The target is a DUF6318 family protein from Actinomyces bovis.

Target sequence: MDDNTPQGAAKSAQYFLKLYTYAFATGDTSQLAAMSDDECVFCNSVIGNVKQVHDPGGWADHWDFEIESTRYGKPENGEDYLIIEFTLTNPGTLLYQADGTSKQTDAEANQTLRISLAYASGRWTVRGGGNVK

Starting binder, a nanobody numbered sequentially along its chain: QVQLVETGGGLVQAGGSLRLSCAASGSIFSINNVGWFRQAPGKEREFVATITWFPGITYYADSVKGRFTISRDNGKNMVYLQMHSLKPEDTAIYYCAAARYPAIGSAEEYDYWGQGTQVTVSS

Predicted structure:
């Protein structure tokens, strides 16, 4: 969704979440990074965590965030980014280690995830994110 | 800015249990890891445990593995340290810390720190 609208930003944020889980499942962070600003600390931390799982030979089973509602807002300080706030369920996943053992992560409902995005050159780029109220 | 507030410290007898809580607040769009460190009198600050953002990967110091459990409630921006089988050598000030980048046991990798909560384990 490349429209310079809140709906376009929301679709871009949903796609970012797809790339998030894809990266943990496959170890391929290239598409996530391409959608992320170089200064996005949240984005870089996700990439680093994927590498910490995958470099020794681990991975996560594929999962999807279950989005229940979406809100949007602009920052009050007049900055030029848009915030997409998801209410979602994280159903959990299996984390495998290199030795083939696995650990089930907990499912959590009613989670709030905020993603900030900036529009430039015909597309939305993720600038930040986090689970803060 | 990010604010971290620890609660749940206190006095407990050896073999007992205690649960520490860490509340995070402020403009926190970039937190990757939240962890616990501790510092005993006259000793350097040492790593206890850390937990990542989704999917919540946990790491522990060898000295606490099997006795302590770190967990996270992302909906409330809370991180917990459940401590069991406490020993006098667990006596310390316990600090909650948050890192913007991937971090495990190195305190210098953590950007934000709470004021700490005292845990005292009597024999």
């Amino acid at each position: 969704m490349d429209d310079n609208t809140p709906q376009g930003a929301a679709k871009s944020a949903q796609y970012f979440l797809k790339l998030y889980t894809y990266a943990f499942a496959t170890g391929d962070t290239s598409q996530l990074a391409a959608m992320s600003d170089d200064e996005c600390v949240f984005c870089n931390s996700v990439i680093g965590n994927v590498k910490q799982v995958h470099d020794p030979g681990g991975w996560a089973d594929h999962w999807d965030f279950e989005i229940e509602s979406t809100r949007y807002g602009k920052p009050e300080n007049g900055e030029d980014y848009l915030i997409i706030e998801f209410t979602l369920t994280n159903p959990g996943t299996l984390l495998y280690q290199a030795d083939g053992t696995s650990k089930q992560t907990d499912a959590e409902a009613n989670q709030t995830l905020r993603i900030s995005l900036a529009y430039a050159s015909g597309r939305w780029t993720v600038r930040g994110g986090g689970n803060v109220k | 800015q990010v604010q971290l507030v620890e609660t749940g410290g206190g006095l407990v007898q050896a073999g007992g249990s205690l649960r520490l809580s860490c509340a995070a607040s402020g403009s926190i769009f970039s937190i990757n890891n939240v962890g616990w460190f501790r510092q005993a009198p006259g000793k350097e600050r040492e790593f206890v445990a850390t937990i990542t953002w989704f999917p919540g990967i946990t790491y522990y110091a060898d000295s606490v593995k099997g006795r302590f459990t770190i967990s996270r409630d992302n909906g409330k921006n809370m991180v917990y340290l459940q401590m069991h089988s406490l020993k006098p050598e667990d006596t310390a000030i316990y600090y909650c810390a948050a890192a913007r980048y991937p971090a495990i046991g190195s305190a210098e990798e953590y950007d934000y720190w709470g004021q700490g909560t005292q845990v005292t384990v009597s024999s």

All structures and effects on binding described here are computer predictions, not measurements.

Q: What happens when the binder's isoleucine 28, in the CDR1 loop, is changed to threonine?

A: The mutation is computed to be unfavorable. Threonine is smaller and more polar, but neither version has a reliably predicted position on the target, so contacts cannot explain the difference. The starting design remains the current lead.

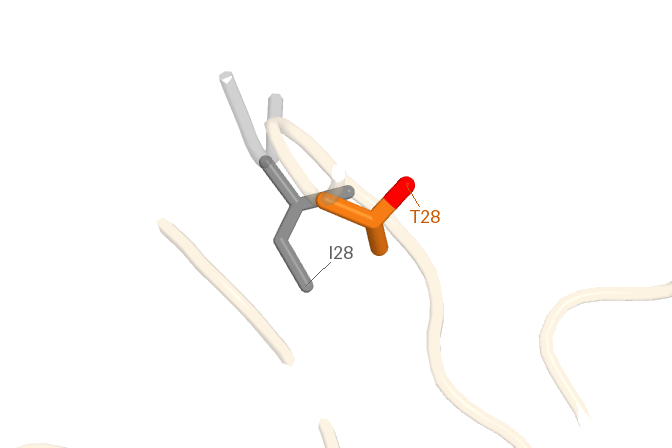
Isoleucine 28 to threonine, with no target residue near enough to draw; close-ups show old side chains in gray, new ones in orange and target residues in blue. In every panel, a dashed line is a polar contact in that particular model; only those that persist from model to model count as bonds in the text.

Q: What about phenylalanine 54 to glycine, in CDR2?

A: This step is computed to be unfavorable and is dropped. It removes an aromatic side chain and loosens the backbone, but the binder's placement is uncertain both before and after, leaving no contacts to compare.

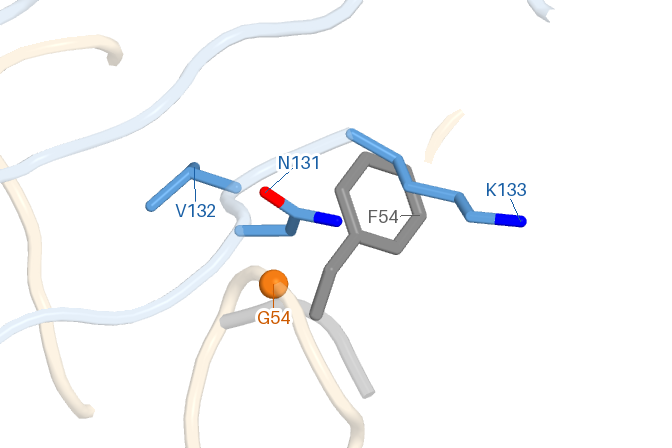
Phenylalanine 54 to glycine, with the target's Asn131, Val132 and Lys133.

Q: How does proline 55 to glutamine, also in CDR2, fare?

A: Glutamine is computed to be unfavorable here, and proline stays. A flexible polar chain replaces a rigid ring, though with neither design dependably docked, the cause remains open.

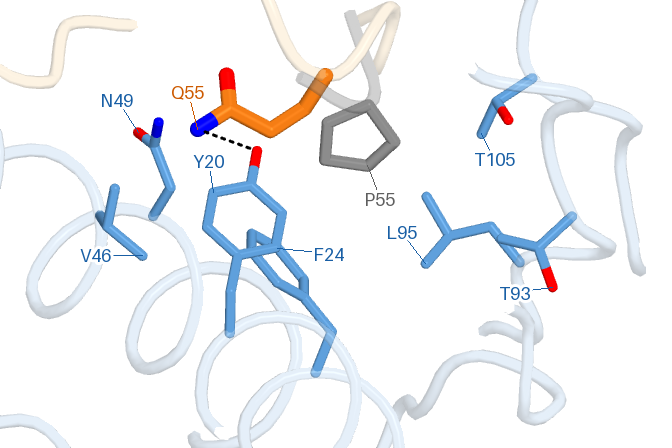
Proline 55 to glutamine, with target residues including Tyr20, Phe24, Leu95 and Thr105.

Q: What does phenylalanine 54 to tyrosine do?

A: It is computed to be strongly favorable, and this variant becomes the current lead. The binder now takes up a well-defined position. Its Tyr54 rests against the target's Tyr20, Phe65, Asn90 and Gln111, hydrogen-bonds to Gln111 and Asn131, and makes a backbone hydrogen bond to Tyr20. Tyrosine differs from phenylalanine only by a hydroxyl, which suggests that this partly aromatic, amide-lined site rewards a hydrogen-bonding group.

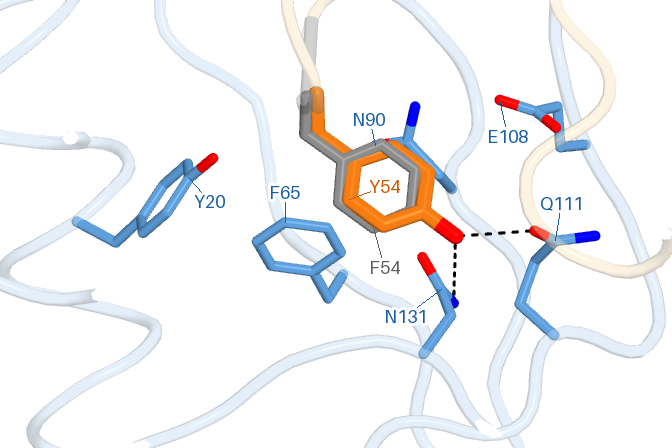
Phenylalanine 54 to tyrosine, with the target's Tyr20, Phe65, Asn90, Glu108, Gln111 and Asn131.

Q: What follows from glycine 56 to arginine, in CDR2?

A: The result is computed to be unfavorable, so glycine is kept. Gly56 only grazes the target's Leu95 and Thr105, whereas arginine reaches Glu108 and forms a salt bridge. However, the binder's Trp53 loses contact with the target's Gly130, and Tyr54 loses its packing against Tyr20 and its hydrogen bond to Asn131. The new charge pair apparently does not repay the disturbance to the loop.

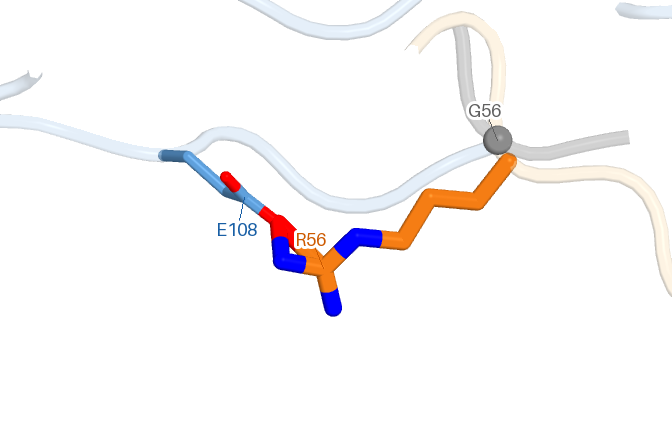
Glycine 56 to arginine, with the target's Glu108.

Q: What happens with asparagine 33 to leucine in CDR1, tryptophan 53 to methionine and tyrosine 54 to methionine, all together?

A: The combination is computed to be strongly unfavorable and is discarded. In the current lead, the binder's Asn33 hydrogen-bonds to the target's Asn49, while Trp53 lies against Tyr20, Phe42, Leu113, Gly130 and Asn131 and hydrogen-bonds to Asn131. The variant has no dependable placement. Each replacement removes a polar group, and the methionines also remove rings, but no single mutation can be blamed.

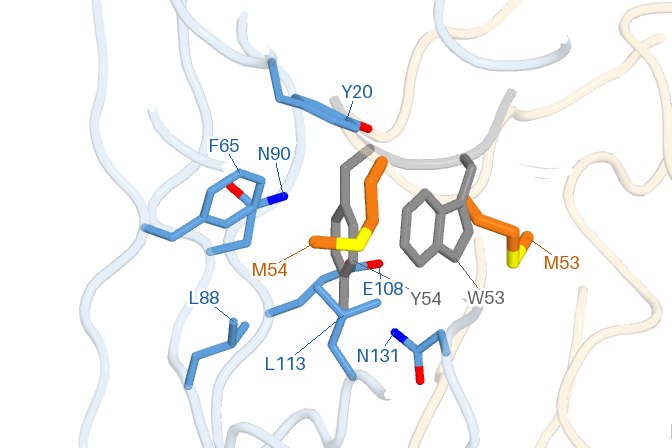
Tyrosine 54 to methionine and tryptophan 53 to methionine, with target residues including Tyr20, Phe65, Leu113 and Asn131.

Q: What is the effect of phenylalanine 29 to tyrosine, in CDR1?

A: This mutation is computed to be strongly unfavorable, and Phe29 stays. Its ring lies against the target's Gly129 and Gly130, and with tyrosine the docking becomes uncertain. Glycines let a ring come close to the backbone, perhaps leaving neither room nor a partner for a hydroxyl. The same addition that helps at position 54 hurts here.

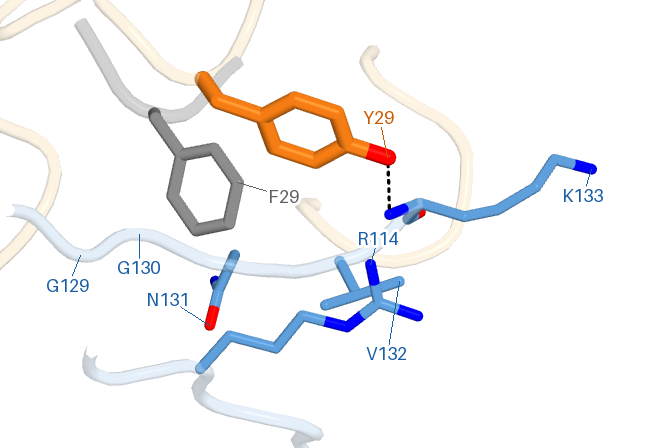
Phenylalanine 29 to tyrosine, with target residues including Arg114, Gly129, Gly130 and Asn131.

Q: How about tyrosine 54 to glutamate?

A: Glutamate is computed to be strongly unfavorable and is not kept. Tyr54's packing and hydrogen bonds give way to an unresolved binding position. A carboxylate can accept hydrogen bonds, but it is probably costly to bury beside the target's Tyr20 and Phe65, with the acidic Glu108 nearby.

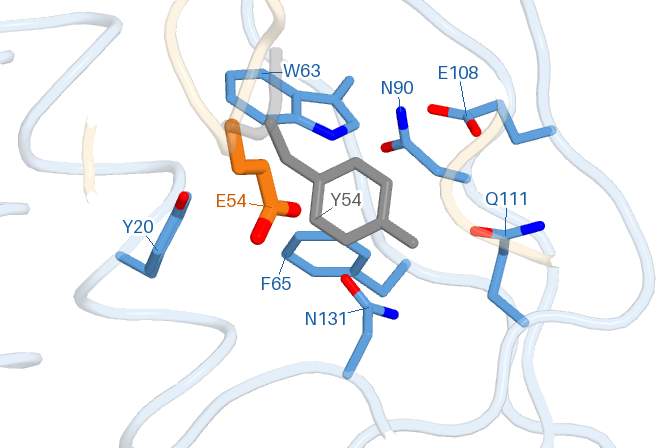
Tyrosine 54 to glutamate, overlaid on the earlier pose, with target residues including Tyr20, Phe65, Glu108 and Gln111.

Q: What comes of proline 55 to phenylalanine?

A: The step is computed to be strongly unfavorable, leaving the current lead unchanged. The binder's Pro55 nestles against the target's Phe24 and Trp63, and its backbone hydrogen-bonds to Thr105. With phenylalanine, no reliable arrangement emerges. Aromatic neighbors might seem to invite another aromatic ring, but proline's compact shape and restrained backbone probably matter more.

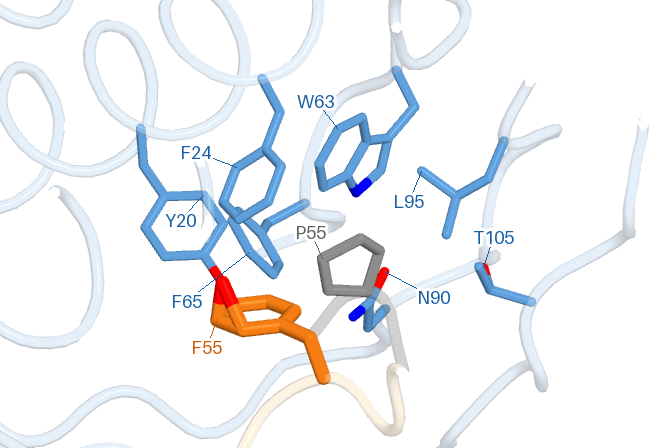
Proline 55 to phenylalanine, with target residues including Tyr20, Phe24, Trp63 and Thr105.

Q: What does proline 102 to alanine do in CDR3?

A: It is computed to be about neutral and is not adopted. Pro102 sits on a target helix at Ser45, Gly48 and Asn49, and alanine keeps the contacts with Gly48 and Asn49. The binder's Trp53 and Tyr54 lose their hydrogen bonds to the target's Asn131, but framework Asn74 gains a backbone bond to it, and framework Asp73 is no longer close to the like-charged Glu108. These shifts may roughly cancel.

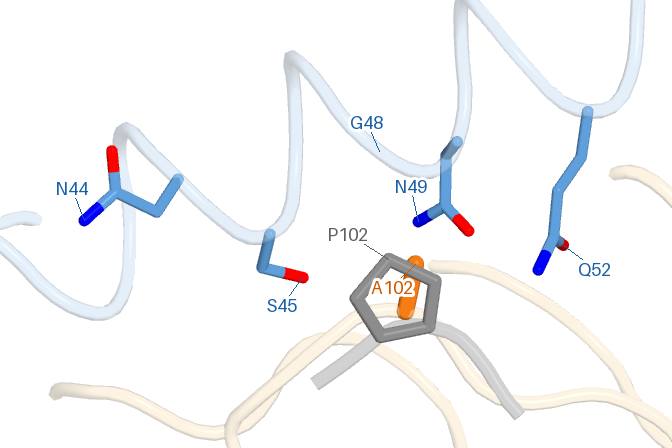
Proline 102 to alanine, with the target's Asn44, Ser45, Gly48, Asn49 and Gln52.

Q: How does glycine 56 to serine fare?

A: Serine is computed to be unfavorable, so Gly56 remains. It only brushes the target's Leu95, Thr105 and Glu108. The binder's Pro102 gains contact with the target's Asn44, but CDR2 loses the hydrogen bonds from Tyr54 to Asn131 and from Pro55 to Thr105, along with Ile57's contact with Phe24. Since arginine also disturbs this loop, its shape may depend on glycine's backbone freedom.

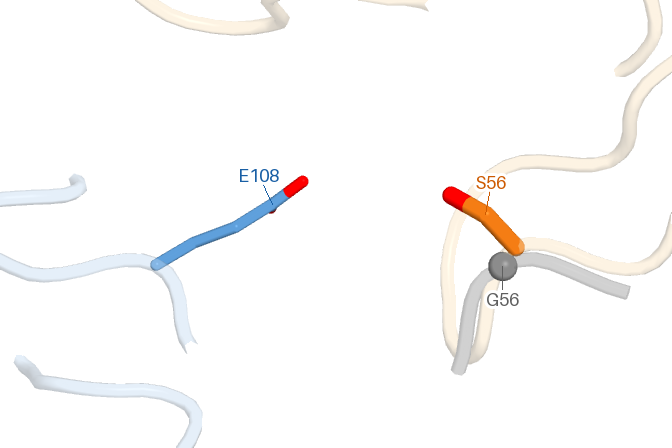
Glycine 56 to serine, with the target's Glu108.

Q: What if tyrosine 54 to leucine, proline 55 to phenylalanine and proline 102 to valine are combined?

A: Together they are computed to be strongly unfavorable, and none is carried forward. The binder loses its defined placement, so no contacts can be assigned to the new residues. Leucine lacks tyrosine's hydrogen-bonding group, and phenylalanine at 55 is already strongly unfavorable alone. The separate effects of leucine and valine are unknown.

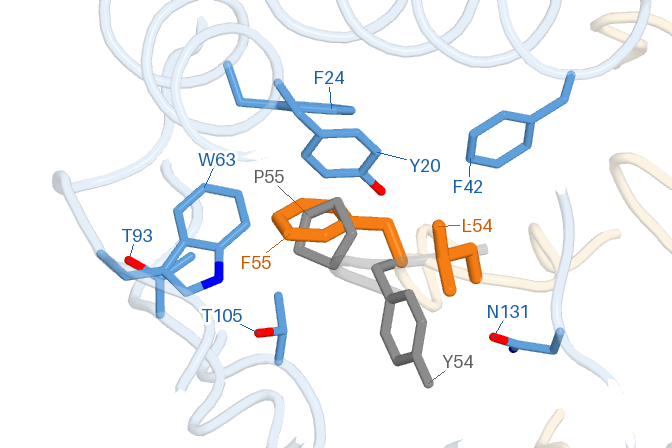
Tyrosine 54 to leucine and proline 55 to phenylalanine, with target residues including Tyr20, Phe24, Trp63 and Asn131.

Q: What happens with serine 30 to phenylalanine and asparagine 32 to serine, both in CDR1, plus tyrosine 54 to asparagine?

A: This set is computed to be favorable, and all three mutations enter the current lead. The binder's Phe30 lightly touches the target's Asn131, where serine had no consistent contact, while Ser32 gives up asparagine's contact with Ser45. Asn54 packs less extensively than tyrosine and loses the bond to Asn131. It keeps the contact with Phe65 and the hydrogen bonds to Tyr20 and Gln111, and adds one to Asn90.

Elsewhere, the binder's Trp53 gains a backbone hydrogen bond to the target's Tyr20 but loses its Gly130 contact and its bond to Asn131. Pro55 trades its hydrogen bond to Thr105 for packing, and Asn74 gains a bond to Gln111. No mutation can take sole credit, but position 54 seems able to do without a ring when it offers an uncharged polar group.

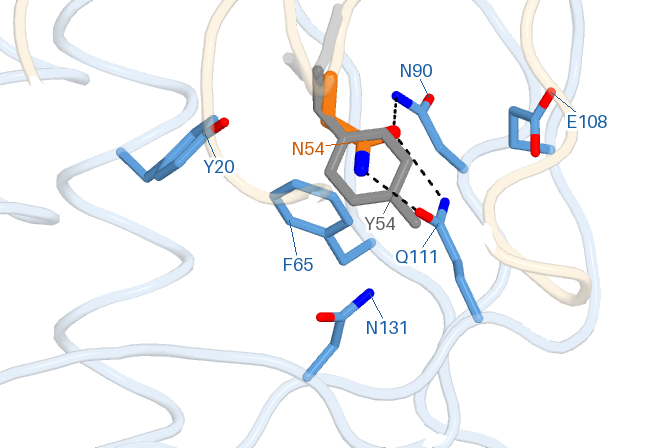
Tyrosine 54 to asparagine, with the target's Tyr20, Phe65, Asn90, Glu108, Gln111 and Asn131.

Q: What is the effect of arginine 100 to tryptophan, in CDR3?

A: The mutation is computed to make little difference, and arginine is retained. Arg100 skims the target's Val41 and Ser45, while tryptophan settles against Val41 and makes a backbone hydrogen bond to Ser45. The closer contact brings no clear predicted gain, for reasons the contacts do not reveal.

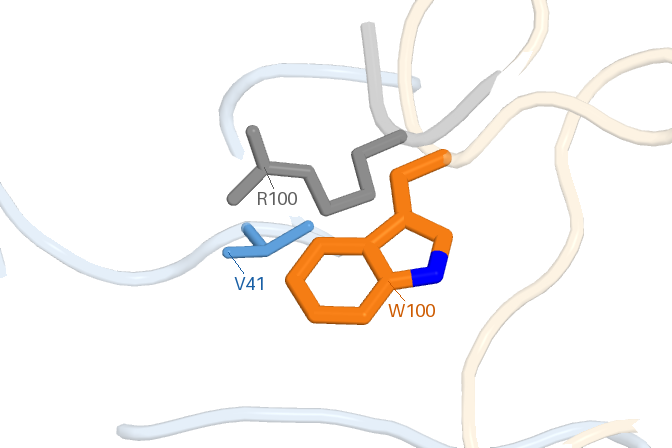
Arginine 100 to tryptophan, with the target's Val41.

Q: How does proline 55 to valine turn out?

A: Valine is computed to be strongly unfavorable and is set aside. Pro55 fits against the target's Phe24, Trp63 and Thr105, whereas the variant cannot be placed with confidence. Valine is nonpolar and similar in size, so proline's ring shape or its hold on the backbone is probably what is missed.

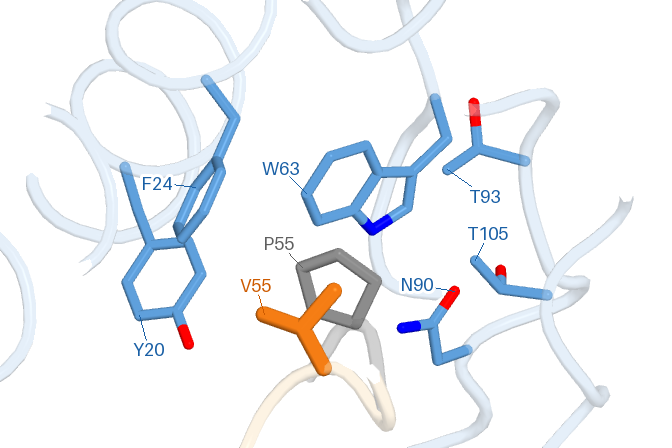
Proline 55 to valine, overlaid on the earlier pose, with target residues including Phe24, Trp63 and Thr105.

Q: And proline 55 to aspartate?

A: This step is computed to be strongly unfavorable, so proline stays. Its contacts with the target's Phe24, Trp63 and Thr105 again give way to uncertain docking. A charge probably suits that aromatic surface poorly, but the loss of the proline ring is what aspartate shares with glutamine, phenylalanine and valine.

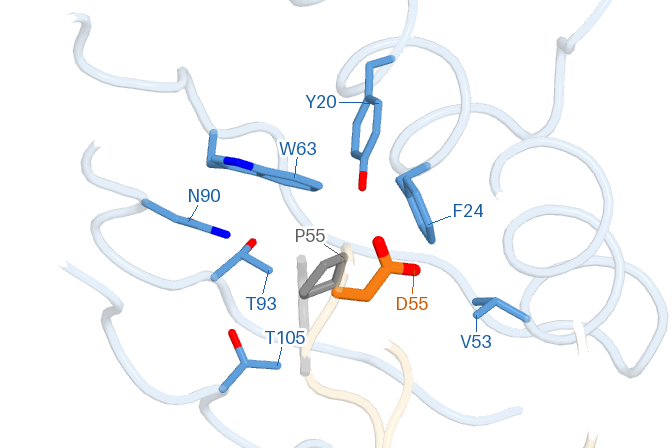
Proline 55 to aspartate, overlaid on the earlier pose, with target residues including Phe24, Val53, Trp63 and Thr105.

Q: What does isoleucine 104 to arginine do in CDR3?

A: Arginine is computed to be favorable and joins the current lead. Ile104 rests against the target's Gln52, which Arg104 only grazes. Elsewhere, the binder's Phe30 gains a backbone-to-backbone hydrogen bond with the target's Gly129, and Pro55 gains contact with Leu95, while Trp53 loses its backbone bond to Tyr20. The benefit may come from a shift in how the binder sits, since arginine's own contact does not explain it.

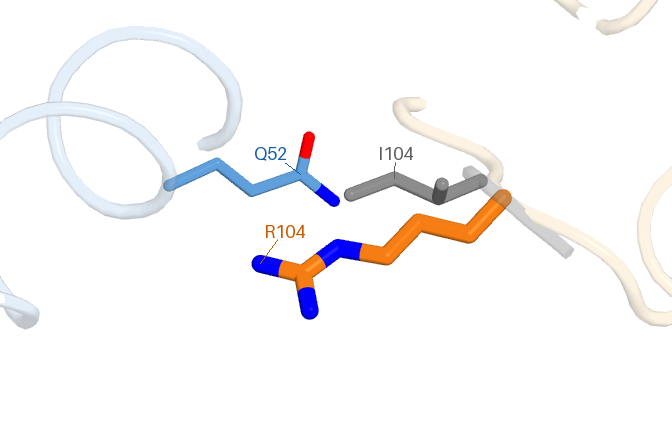
Isoleucine 104 to arginine, with the target's Gln52.

This design is the best overall, with a confidently modelled interface and much better predicted binding than the start. It carries serine 30 to phenylalanine, asparagine 32 to serine, phenylalanine 54 to asparagine (by way of tyrosine) and isoleucine 104 to arginine.

Final sequence: QVQLVETGGGLVQAGGSLRLSCAASGSIFFISNVGWFRQAPGKEREFVATITWNPGITYYADSVKGRFTISRDNGKNMVYLQMHSLKPEDTAIYYCAAARYPARGSAEEYDYWGQGTQVTVSS

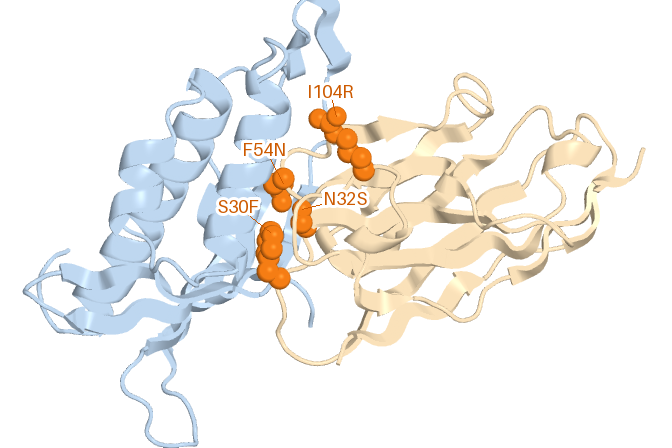
The whole final complex, with the target in pale blue, the binder in pale orange and side chains that differ from the start as orange spheres.

The predictions favor a binder anchored through CDR2. Position 54 does best with an uncharged hydrogen-bonding side chain, tyrosine or asparagine (the latter tried only in combination), facing the target's Asn90 and Gln111. They favor proline at 55, against the target's Phe24, Trp63 and Leu95, and glycine at 56. The binder's Trp53 supplies a broad ring against the target's Tyr20, Leu113 and Asn131, though it is never changed alone.

In CDR1, the predictions favor keeping Ile28 and Phe29. In the final model, the backbone of binder residues 29 to 31 hydrogen-bonds with the target's Gly129, Asn131 and Val132. The binder's Phe30 lies against the target's Phe42, Ser45 and Asn131, and Ser32 hydrogen-bonds to Asn49. CDR3 covers the target's helix from Val41 to Asn49 and appears more tolerant: alanine at 102 and tryptophan at 100 change little, and arginine is preferred to isoleucine at 104.

The predictions argue against a hydroxyl on the ring at 29, a negative charge or a side chain without a polar group at 54, and every tested replacement for Pro55 or Gly56, even one that gains a salt bridge.